# An antibody Fv against a biotin-requiring enzyme from Peptococcus

The starting design is an antibody Fv whose heavy and light chains sit across strands and neighbouring loops of a biotin-requiring enzyme from Peptococcus. The target sequence may be a single domain of that enzyme.

Target: MTTLQMPQLSDDMTEALLCAWLVDEGAHFSAGEALYEVETDKVVAQIEADHAGTLLRQLAEAGEPVPCGADVAEVRYDDR

Starting design: VH: DVQLQESGPSLVKPSQTLSLTCSVTGDSISTKTYSWIRKFPGNRLEYMGFVFYDGDTYYNPSLKSRISITRDTSKNQYYLDLNSVTTEDTATYYCANFPLKYWGQGTLVTVSA VL: DIVLTQSPATLSVTPGNSVSLSCRASQSIERQLHWYQQKSHESPRLLIKYAKRLESGIPSRFSGSGSGTDFTLSINSVETEDFGMYFCQQKYSLPFTFGGGTKLEIK

Here is the predicted structure of the unmutated complex.
Amino acid sequence: MTTLQMPQLSDDMTEALLCAWLVDEGAHFSAGEALYEVETDKVVAQIEADHAGTLLRQLAEAGEPVPCGADVAEVRYDDR
Amino acid sequence: DVQLQESGPSLVKPSQTLSLTCSVTGDSISTKTYSWIRKFPGNRLEYMGFVFYDGDTYYNPSLKSRISITRDTSKNQYYLDLNSVTTEDTATYYCANFPLKYWGQGTLVTVSA
Amino acid sequence: DIVLTQSPATLSVTPGNSVSLSCRASQSIERQLHWYQQKSHESPRLLIKYAKRLESGIPSRFSGSGSGTDFTLSINSVETEDFGMYFCQQKYSLPFTFGGGTKLEIK
Repeated sequence: MTTLQMPQLSDDMTEALLCAWLVDEGAHFSAGEALYEVETDKVVAQIEADHAGTLLRQLAEAGEPVPCGADVAEVRYDDR
Repeated sequence: DVQLQESGPSLVKPSQTLSLTCSVTGDSISTKTYSWIRKFPGNRLEYMGFVFYDGDTYYNPSLKSRISITRDTSKNQYYLDLNSVTTEDTATYYCANFPLKYWGQGTLVTVSA
Repeated sequence: DIVLTQSPATLSVTPGNSVSLSCRASQSIERQLHWYQQKSHESPRLLIKYAKRLESGIPSRFSGSGSGTDFTLSINSVETEDFGMYFCQQKYSLPFTFGGGTKLEIK
């Protein structure tokens, strides 16, 4: 199990708005698949999976501002 | 939308294997995780286990080696086998998705001589 | 296993009044506490995820609060359709476990 954190998308970013989840709890995703969408005052971005896996928990809610480094998801990555 | 339906016998004799089918429509079991839950007389709920998109499983230790969850992805069905049942396994059995948002109607299985 | 203790076992209320249902965990489960409603002859219905997140389609008179070990489900102005069983569930650690339930019934 691996916990994923809100990335820092720009040098002065302290938080981002979680706009939407793109993968449901219990769903499999591929490496490079967008897991959720975020917005800051500078960017709108989709946060992609580093590895294939299964999404286990959505720790932040759509519409919620999330600080950089805060927990966003728990995943089970597939074996290599 | 997603619909789940349990099917199988309503009466099983002690020491036999309880076998149930969950038919899933509106979603694919080859990309999602699905669960089995049961409710005993007296309103006690037990999470029995789940099966991942690739067929890997988790089983509640309380069921030890008696439980098996399997799938047939070509039929979009997953299955529960519970071995060596006793009257204490009498319960309503539910299939559900992993978040427990979509549930089947439940099927009562009675274990009786 | 993490034990969830729900109280009271039965709660009688006249429609229009508000109630609070308690769920207490045997150890901290952070916010990994979910609430379900089950009416007679129906399947459980997810009400609240992660202690306070109201599920889509659930009336706003339902709310949840708490973290750690003590959690509350509140129903503001109970309606006749709200009577039935209420269960809490933890997904903090395997095996996932349910509370023993609270029966909400008409006074």

Residues are numbered sequentially along each chain, not by an antibody scheme. All structures and binding effects here are model predictions, and experiments might show something different.

In CDR-H1, heavy-chain Thr31 and Thr33 form backbone hydrogen bonds with target His28 and Gly26, while heavy-chain Lys32 rests against target Ala27. In CDR-H2, heavy-chain Phe52 lies against target Thr54 and Arg76, heavy-chain Tyr53 hydrogen-bonds to target His28 and Asp78, and heavy-chain Asp56 forms a salt bridge with target Arg76. In CDR-H3, heavy-chain Phe98 and Pro99 cover target Glu25, Gly26 and Leu56.

Light-chain Gln32 hydrogen-bonds to target Arg57, light-chain Tyr50 to target Glu25, and light-chain Arg53 to the backbone of target Gln58 and Leu59. Each round applies its replacements to the best design so far and is compared with that design.

## Round 1: heavy-chain D54S and light-chain Q32S

Heavy-chain D54S with light-chain Q32S is predicted to destabilize the complex greatly. Before the change, heavy-chain Asp54 only grazes target Arg76, while light-chain Gln32 lies along target Arg57 and hydrogen-bonds to it. The variant has no reliable pose, so its contacts are unknown. Serine may be too short to reach the arginine, but the loss of a negative charge on the heavy chain could also matter. The starting design stays.

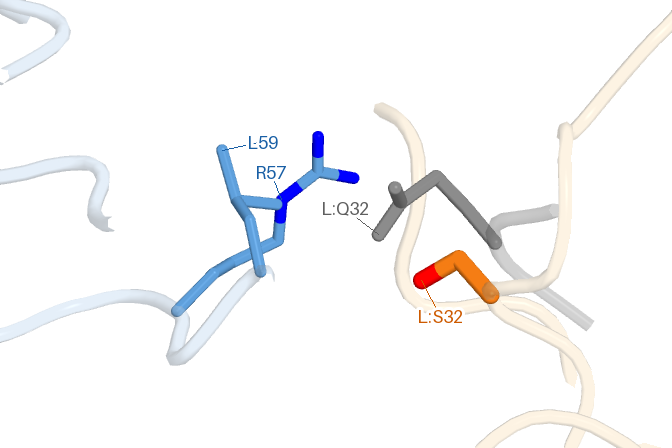
Light-chain Q32S is shown near target Arg57 and Leu59, with the old side chain in gray, the new one in orange and target residues in blue. These views use one predicted model apiece and draw its polar contacts as dashes; the text goes by what most predictions agree on, which may be fewer bonds.

## Round 2: heavy-chain K32N and Y53F

Together, heavy-chain K32N and Y53F are predicted to stabilize the complex. Heavy-chain Asn32 rests against target Ala27 as the lysine did. Heavy-chain Phe53 keeps the ring against target His28 and Asp78 but has no hydroxyl to hydrogen-bond with them. No contact is gained, so the contacts do not explain the improvement, and this round cannot divide the credit. Both replacements are carried forward.

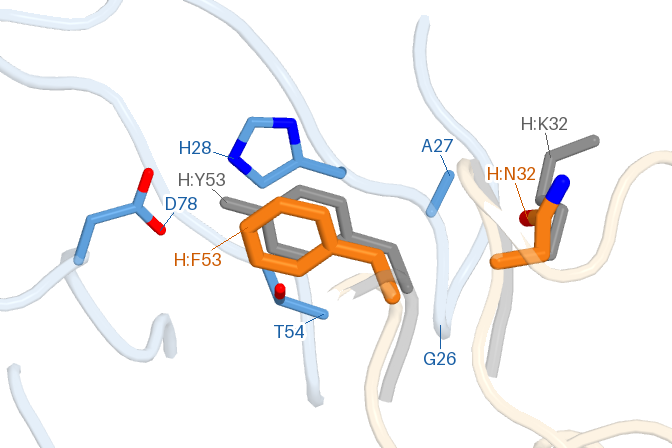
Heavy-chain Y53F and K32N appear with target Gly26, Ala27, His28, Thr54 and Asp78.

## Round 3: heavy-chain F53R and F98M

The heavy-chain pair F53R and F98M is predicted to destabilize the complex severely. The original rings lie against target His28 and Asp78 (position 53) and target Gly26 and Leu56 (position 98). Arginine could in principle pair with the aspartate, and methionine is still hydrophobic, yet the variant cannot be placed with confidence. Flexible side chains may be poor substitutes for flat rings at one or both sites. Both phenylalanines stay.

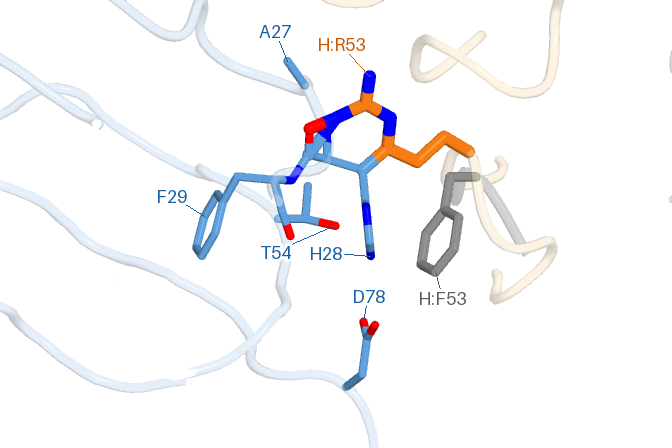
Heavy-chain F53R is drawn among target Ala27, His28, Phe29, Thr54 and Asp78.

## Round 4: light-chain Y92A

Light-chain Y92A is predicted to leave the stability of the complex about the same. Tyr92, in CDR-L3, hydrogen-bonds to target Arg57 through its backbone, whereas the alanine makes only marginal contact. Light-chain Arg53 also loses its hydrogen bond to the backbone of target Leu59. Neither these bonds nor the ring seems to contribute much here. The replacement is not kept.

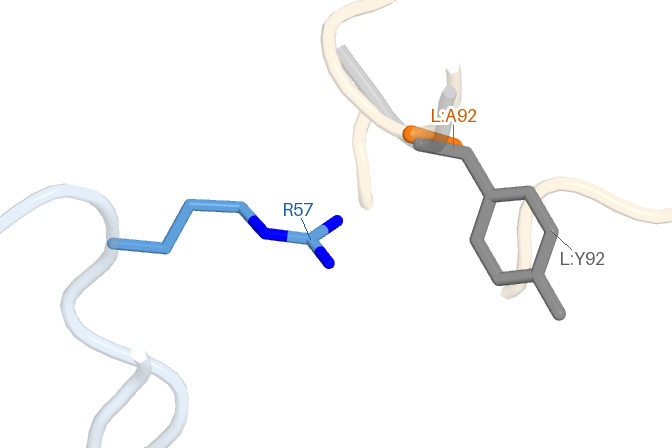
Light-chain Y92A is shown beside target Arg57.

## Round 5: heavy-chain F52I and light-chain L94Y

Combining heavy-chain F52I with light-chain L94Y is predicted to cause a large destabilization. Heavy-chain Phe52 spans target Thr54 and Arg76, while light-chain Leu94 has no consistent contact with the target. No trustworthy pose emerges for the variant. Branched isoleucine may cover the ring's site poorly, or the bulkier tyrosine may disturb its surroundings. Neither is kept.

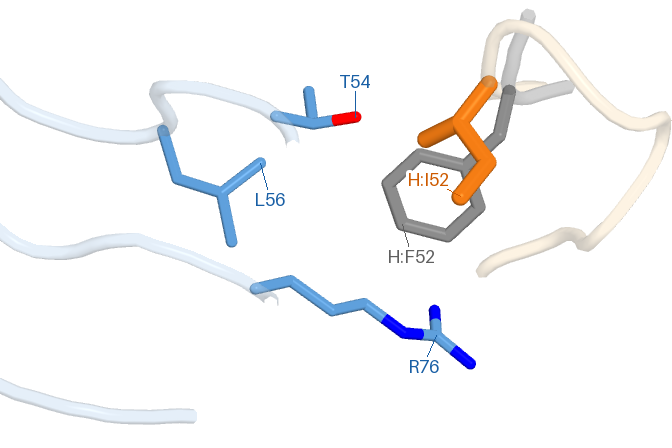
Heavy-chain F52I is shown with target Thr54, Leu56 and Arg76.

## Round 6: heavy-chain F52L

On its own, heavy-chain F52L is predicted to destabilize the complex. Leucine retains the contact with target Arg76 but loses the one with target Thr54. Hydrophobicity alone therefore seems insufficient, and the broader ring is probably needed to reach both residues. Heavy-chain Phe52 stays.

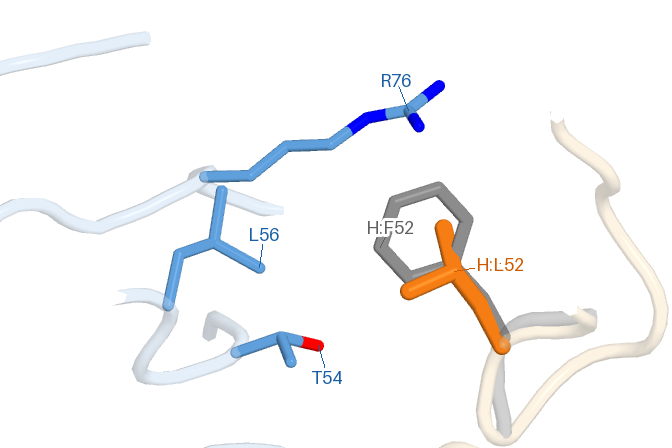
Heavy-chain F52L appears next to target Thr54, Leu56 and Arg76.

## Round 7: heavy-chain N32D and T33S

A large destabilization is predicted for heavy-chain N32D with T33S. Heavy-chain Asp32 still touches target Ala27, and heavy-chain Ser33 keeps the threonine's hydrogen bonds and contact with target Gly26. Light-chain Tyr50 even gains contact with target Gln58, so the contacts do not account for the result. A new negative charge may be unwelcome against this acidic target, or the threonine's methyl group may help shape the loop. The pair is dropped.

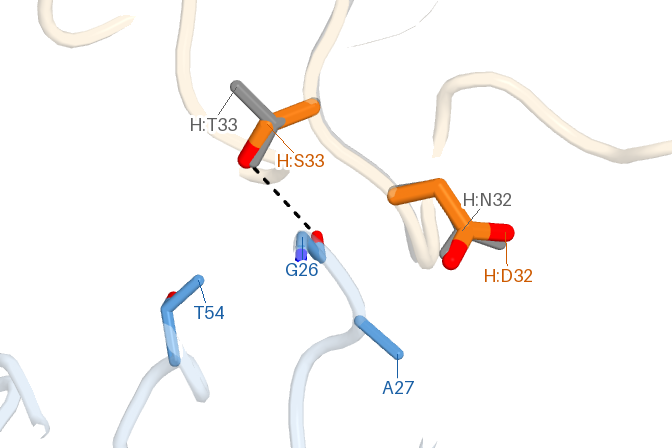
Heavy-chain T33S and N32D are drawn with target Gly26, Ala27 and Thr54.

## Round 8: heavy-chain F53L and F98W

Heavy-chain F53L and F98W together are predicted to destabilize the complex sharply. Leucine removes the ring facing target His28 and Asp78, and tryptophan enlarges the one facing target Gly26 and Leu56. The variant's pose is too uncertain to read. As in round 3, both positions change at once, so crowding by tryptophan and poorer coverage by leucine remain equally open explanations. Neither replacement is carried forward.

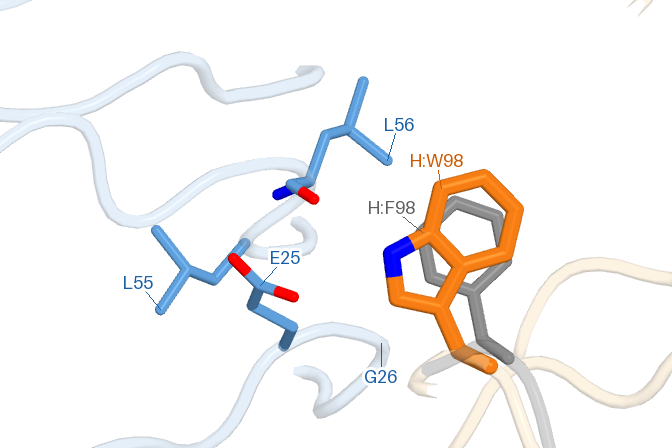
Heavy-chain F98W, laid onto the earlier design's pose, is shown with target Glu25, Gly26, Leu55 and Leu56.

## Round 9: light-chain Q32F

Light-chain Q32F is predicted to stabilize the complex. In the best design so far, the glutamine lies against target Arg57 without the hydrogen bond it had at the start. Phenylalanine keeps that contact and extends to target Leu59. An aromatic face suits both an arginine side chain and a hydrophobic leucine, which probably explains the gain. This replacement is carried forward.

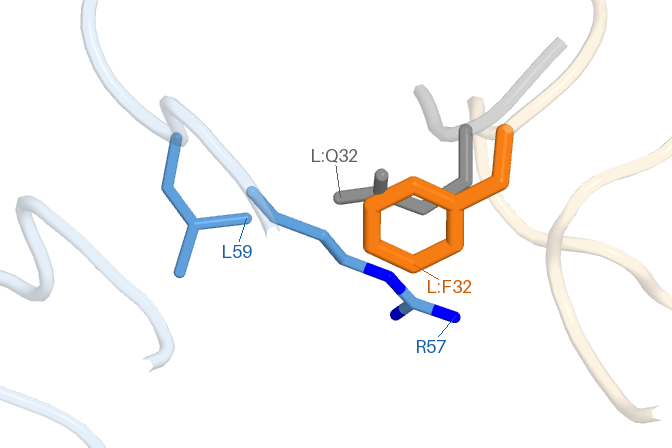
Light-chain Q32F is shown against target Arg57 and Leu59.

## Round 10: heavy-chain D56Y and light-chain Y50H

Pairing heavy-chain D56Y with light-chain Y50H is predicted to destabilize the complex. Heavy-chain Tyr56 only brushes target Arg76, so the aspartate's salt bridge is gone. Light-chain His50 keeps a hydrogen bond to target Glu25 and adds one to Glu61, but rests against target Gln58 and Glu61 instead of Glu25.

Elsewhere, heavy-chain Phe52 gains contact with target Leu56, heavy-chain Phe98 with target Glu25, and light-chain Arg31 forms a salt bridge with target Glu64. Light-chain Arg53 loses its hydrogen bond to the target Gln58 backbone and its close fit against Glu61. The gains apparently do not repay the losses, though neither replacement is isolated. Both are dropped.

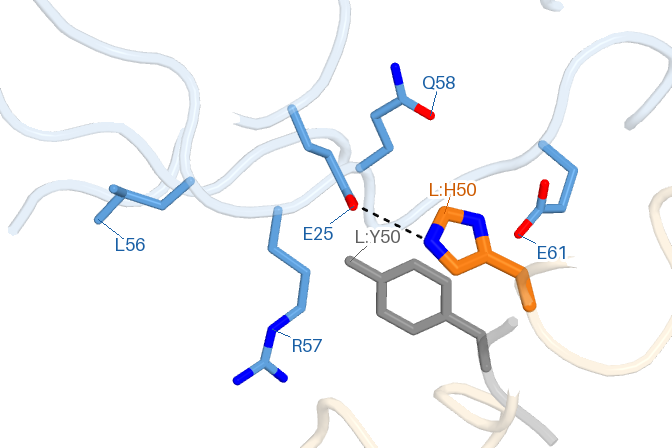
Light-chain Y50H is drawn among target Glu25, Leu56, Arg57, Gln58 and Glu61.

## Round 11: heavy-chain F53Y and light-chain K49L

With heavy-chain F53Y and light-chain K49L, predicted stability is essentially unchanged. The tyrosine restores hydrogen bonds to target His28 and Asp78 while keeping the ring contacts. Light-chain Lys49, a framework residue, only skims target Gln58, and leucine makes no lasting contact. Both effects may be small, or they may cancel. The best design so far stays.

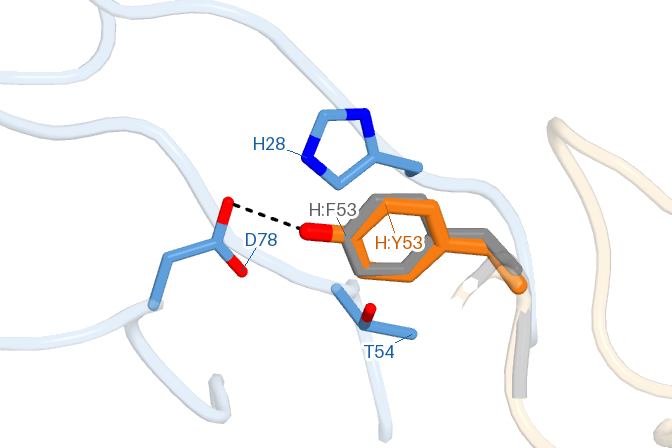
Heavy-chain F53Y appears with target His28, Thr54 and Asp78.

## Round 12: heavy-chain F98T and light-chain R53N

Heavy-chain F98T plus light-chain R53N is predicted to destabilize the complex greatly. Heavy-chain Phe98 covers target Gly26. Light-chain Arg53 hydrogen-bonds to the target Gln58 backbone, lies along Ala60 and Glu61, and forms a salt bridge with Glu61. The variant yields no dependable pose. Both new side chains are much shorter, and asparagine is uncharged, so either could weaken its side of the interface. Neither is kept.

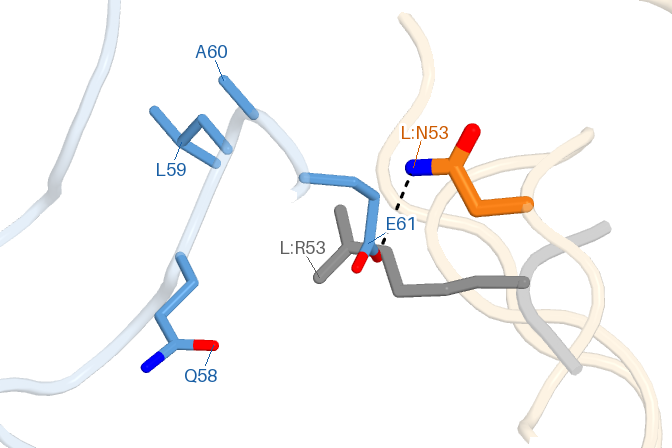
Light-chain R53N is shown near target Gln58, Leu59, Ala60 and Glu61.

## Round 13: heavy-chain F52L and light-chain R53H

Destabilization is predicted for heavy-chain F52L combined with light-chain R53H. The leucine again touches target Arg76 but misses Thr54. The histidine touches and hydrogen-bonds to target Glu61, but lacks the arginine's salt bridge and its reach to target Gln58 and Ala60. Since F52L is already unfavorable alone in round 6, the histidine's share is unclear. The pair is not carried forward.

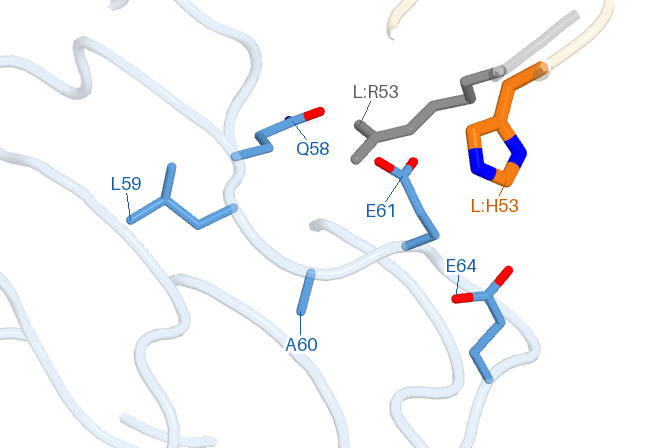
Light-chain R53H is drawn with target Gln58, Leu59, Ala60, Glu61 and Glu64.

## Round 14: light-chain Y92A

Light-chain Y92A, now in a design carrying light-chain Phe32, is predicted to have little effect on stability. This time the alanine preserves the backbone hydrogen bond to target Arg57, an interaction that needs no particular side chain. Together with round 4, this suggests the ring is dispensable. With nothing gained, the tyrosine stays.

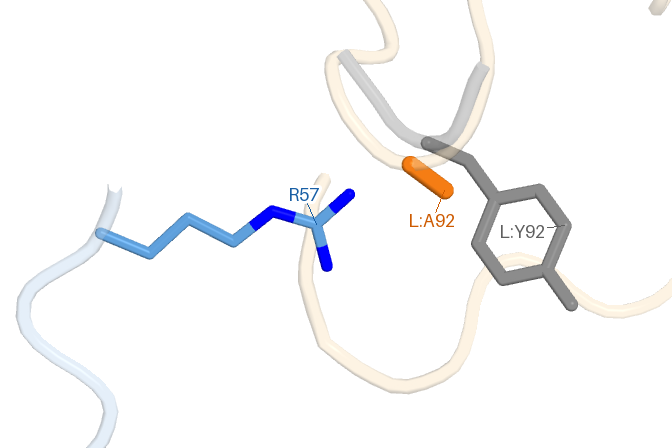
Light-chain Y92A appears alongside target Arg57.

## Round 15: heavy-chain T31R and light-chain K91R

Heavy-chain T31R together with light-chain K91R is predicted to stabilize the complex. Both positions bind through their backbones before and after, heavy-chain 31 to target His28 and light-chain 91 to target Arg57. The unchanged contacts leave the gain unexplained. T31R adds a positive charge that may suit the acidic target, but neither replacement is tested alone. Both are carried forward.

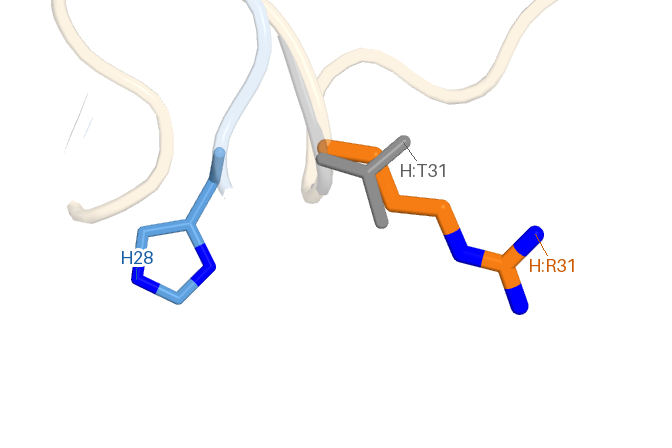
Heavy-chain T31R is shown beside target His28.

## Round 16: light-chain R53Q

Light-chain R53Q is predicted to destabilize the complex. The arginine forms a salt bridge with target Glu61 and a hydrogen bond to the target Gln58 backbone, whereas glutamine only just reaches Glu61. Light-chain Lys49 also loses a salt bridge with target Glu25. This single replacement suggests that arginine's length and charge matter here, consistent with the asparagine and histidine variants. Light-chain Arg53 stays.

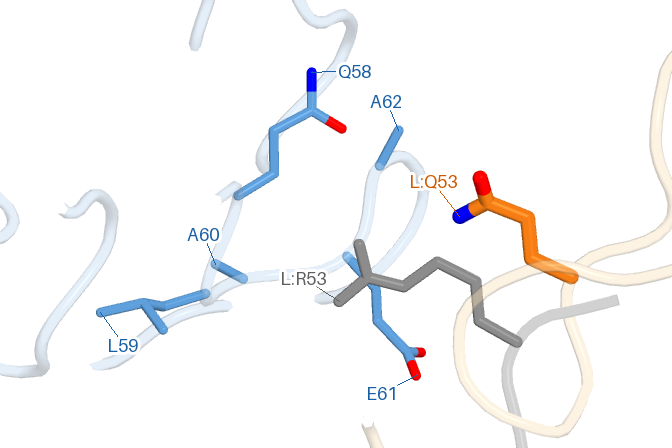
Light-chain R53Q is drawn near target Gln58, Leu59, Ala60, Glu61 and Ala62.

## Round 17: light-chain F32Q

The light-chain replacement F32Q is predicted to destabilize the complex strongly. Glutamine touches target Arg57 and hydrogen-bonds to it, but gives up the ring's contact with target Leu59. Light-chain Arg31 also loses its hydrogen bond to the backbone of that leucine. As in round 9, covering both target residues appears more valuable than a polar interaction with the arginine. Light-chain Phe32 stays.

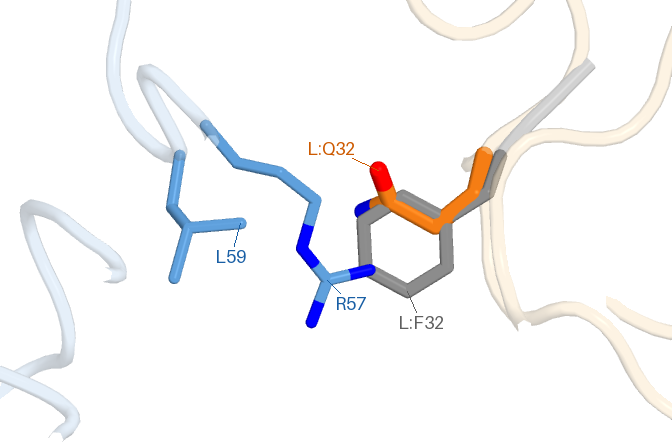
Light-chain F32Q is shown with target Arg57 and Leu59.

## Round 18: heavy-chain F53Y

Heavy-chain F53Y alone is predicted to leave the complex about as stable as before. The hydroxyl adds hydrogen bonds to target His28 and Asp78, and light-chain Arg53 gains one to the target Leu59 backbone. Such bonds may do little more than replace bonds to water. The tie between the two rings hints that heavy-chain K32N supplied the gain in round 2, although the surrounding design has since changed. Phenylalanine stays.

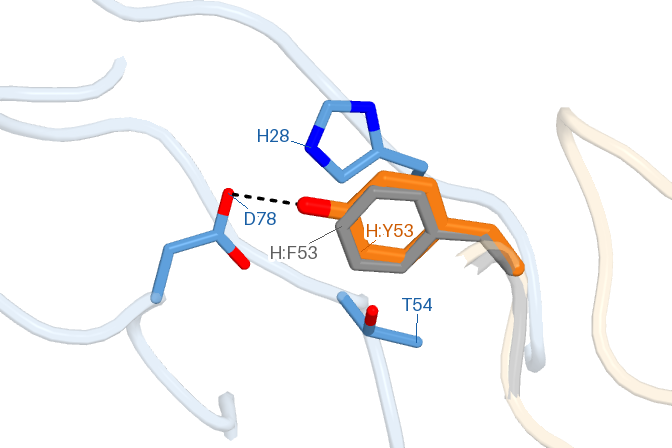
Heavy-chain F53Y is drawn beside target His28, Thr54 and Asp78.

## The final design

The best design overall comes from round 15. It carries heavy-chain T31R, K32N and Y53F and light-chain Q32F and K91R. Its interface is modelled with confidence, and the complex is predicted to be far more stable than the starting one.

Final design: VH: DVQLQESGPSLVKPSQTLSLTCSVTGDSISRNTYSWIRKFPGNRLEYMGFVFFDGDTYYNPSLKSRISITRDTSKNQYYLDLNSVTTEDTATYYCANFPLKYWGQGTLVTVSA VL: DIVLTQSPATLSVTPGNSVSLSCRASQSIERFLHWYQQKSHESPRLLIKYAKRLESGIPSRFSGSGSGTDFTLSINSVETEDFGMYFCQQRYSLPFTFGGGTKLEIK

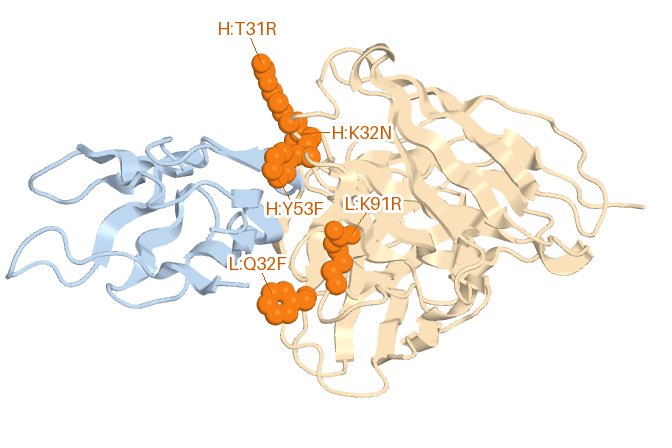
The whole final complex is shown with the target in pale blue, the binder in pale orange and the side chains that differ from the start as orange spheres.

## What the predictions favor for this target

The clearest preferences come from single replacements. The predictions favor phenylalanine at light-chain 32 to cover target Arg57 and Leu59, phenylalanine at heavy-chain 52 to span target Thr54 and Arg76, and a long, positive arginine at light-chain 53 to reach target Glu61 and the Gln58 backbone. Heavy-chain 53 accepts either phenylalanine or tyrosine against target His28 and Asp78, and light-chain 92 tolerates alanine.

Evidence from paired replacements is less certain. It supports keeping heavy-chain Phe98 over target Gly26 and Leu56, heavy-chain Asp56 opposite target Arg76, and light-chain Tyr50 at target Glu25. It also favors Arg31, Asn32 and Thr33 on the heavy chain, running along target Gly26 to His28, with light-chain Arg91 near target Arg57.

The predictions argue against shrinking the rings at light-chain 32 or heavy-chain 52 and against neutralizing light-chain Arg53. More tentatively, they disfavor exchanging heavy-chain Phe98, removing the ring at heavy-chain 53, or combining Asp32 with Ser33 on the heavy chain. Extra hydrogen bonds alone bring no predicted gain here, least of all when they come at the cost of a well-placed ring.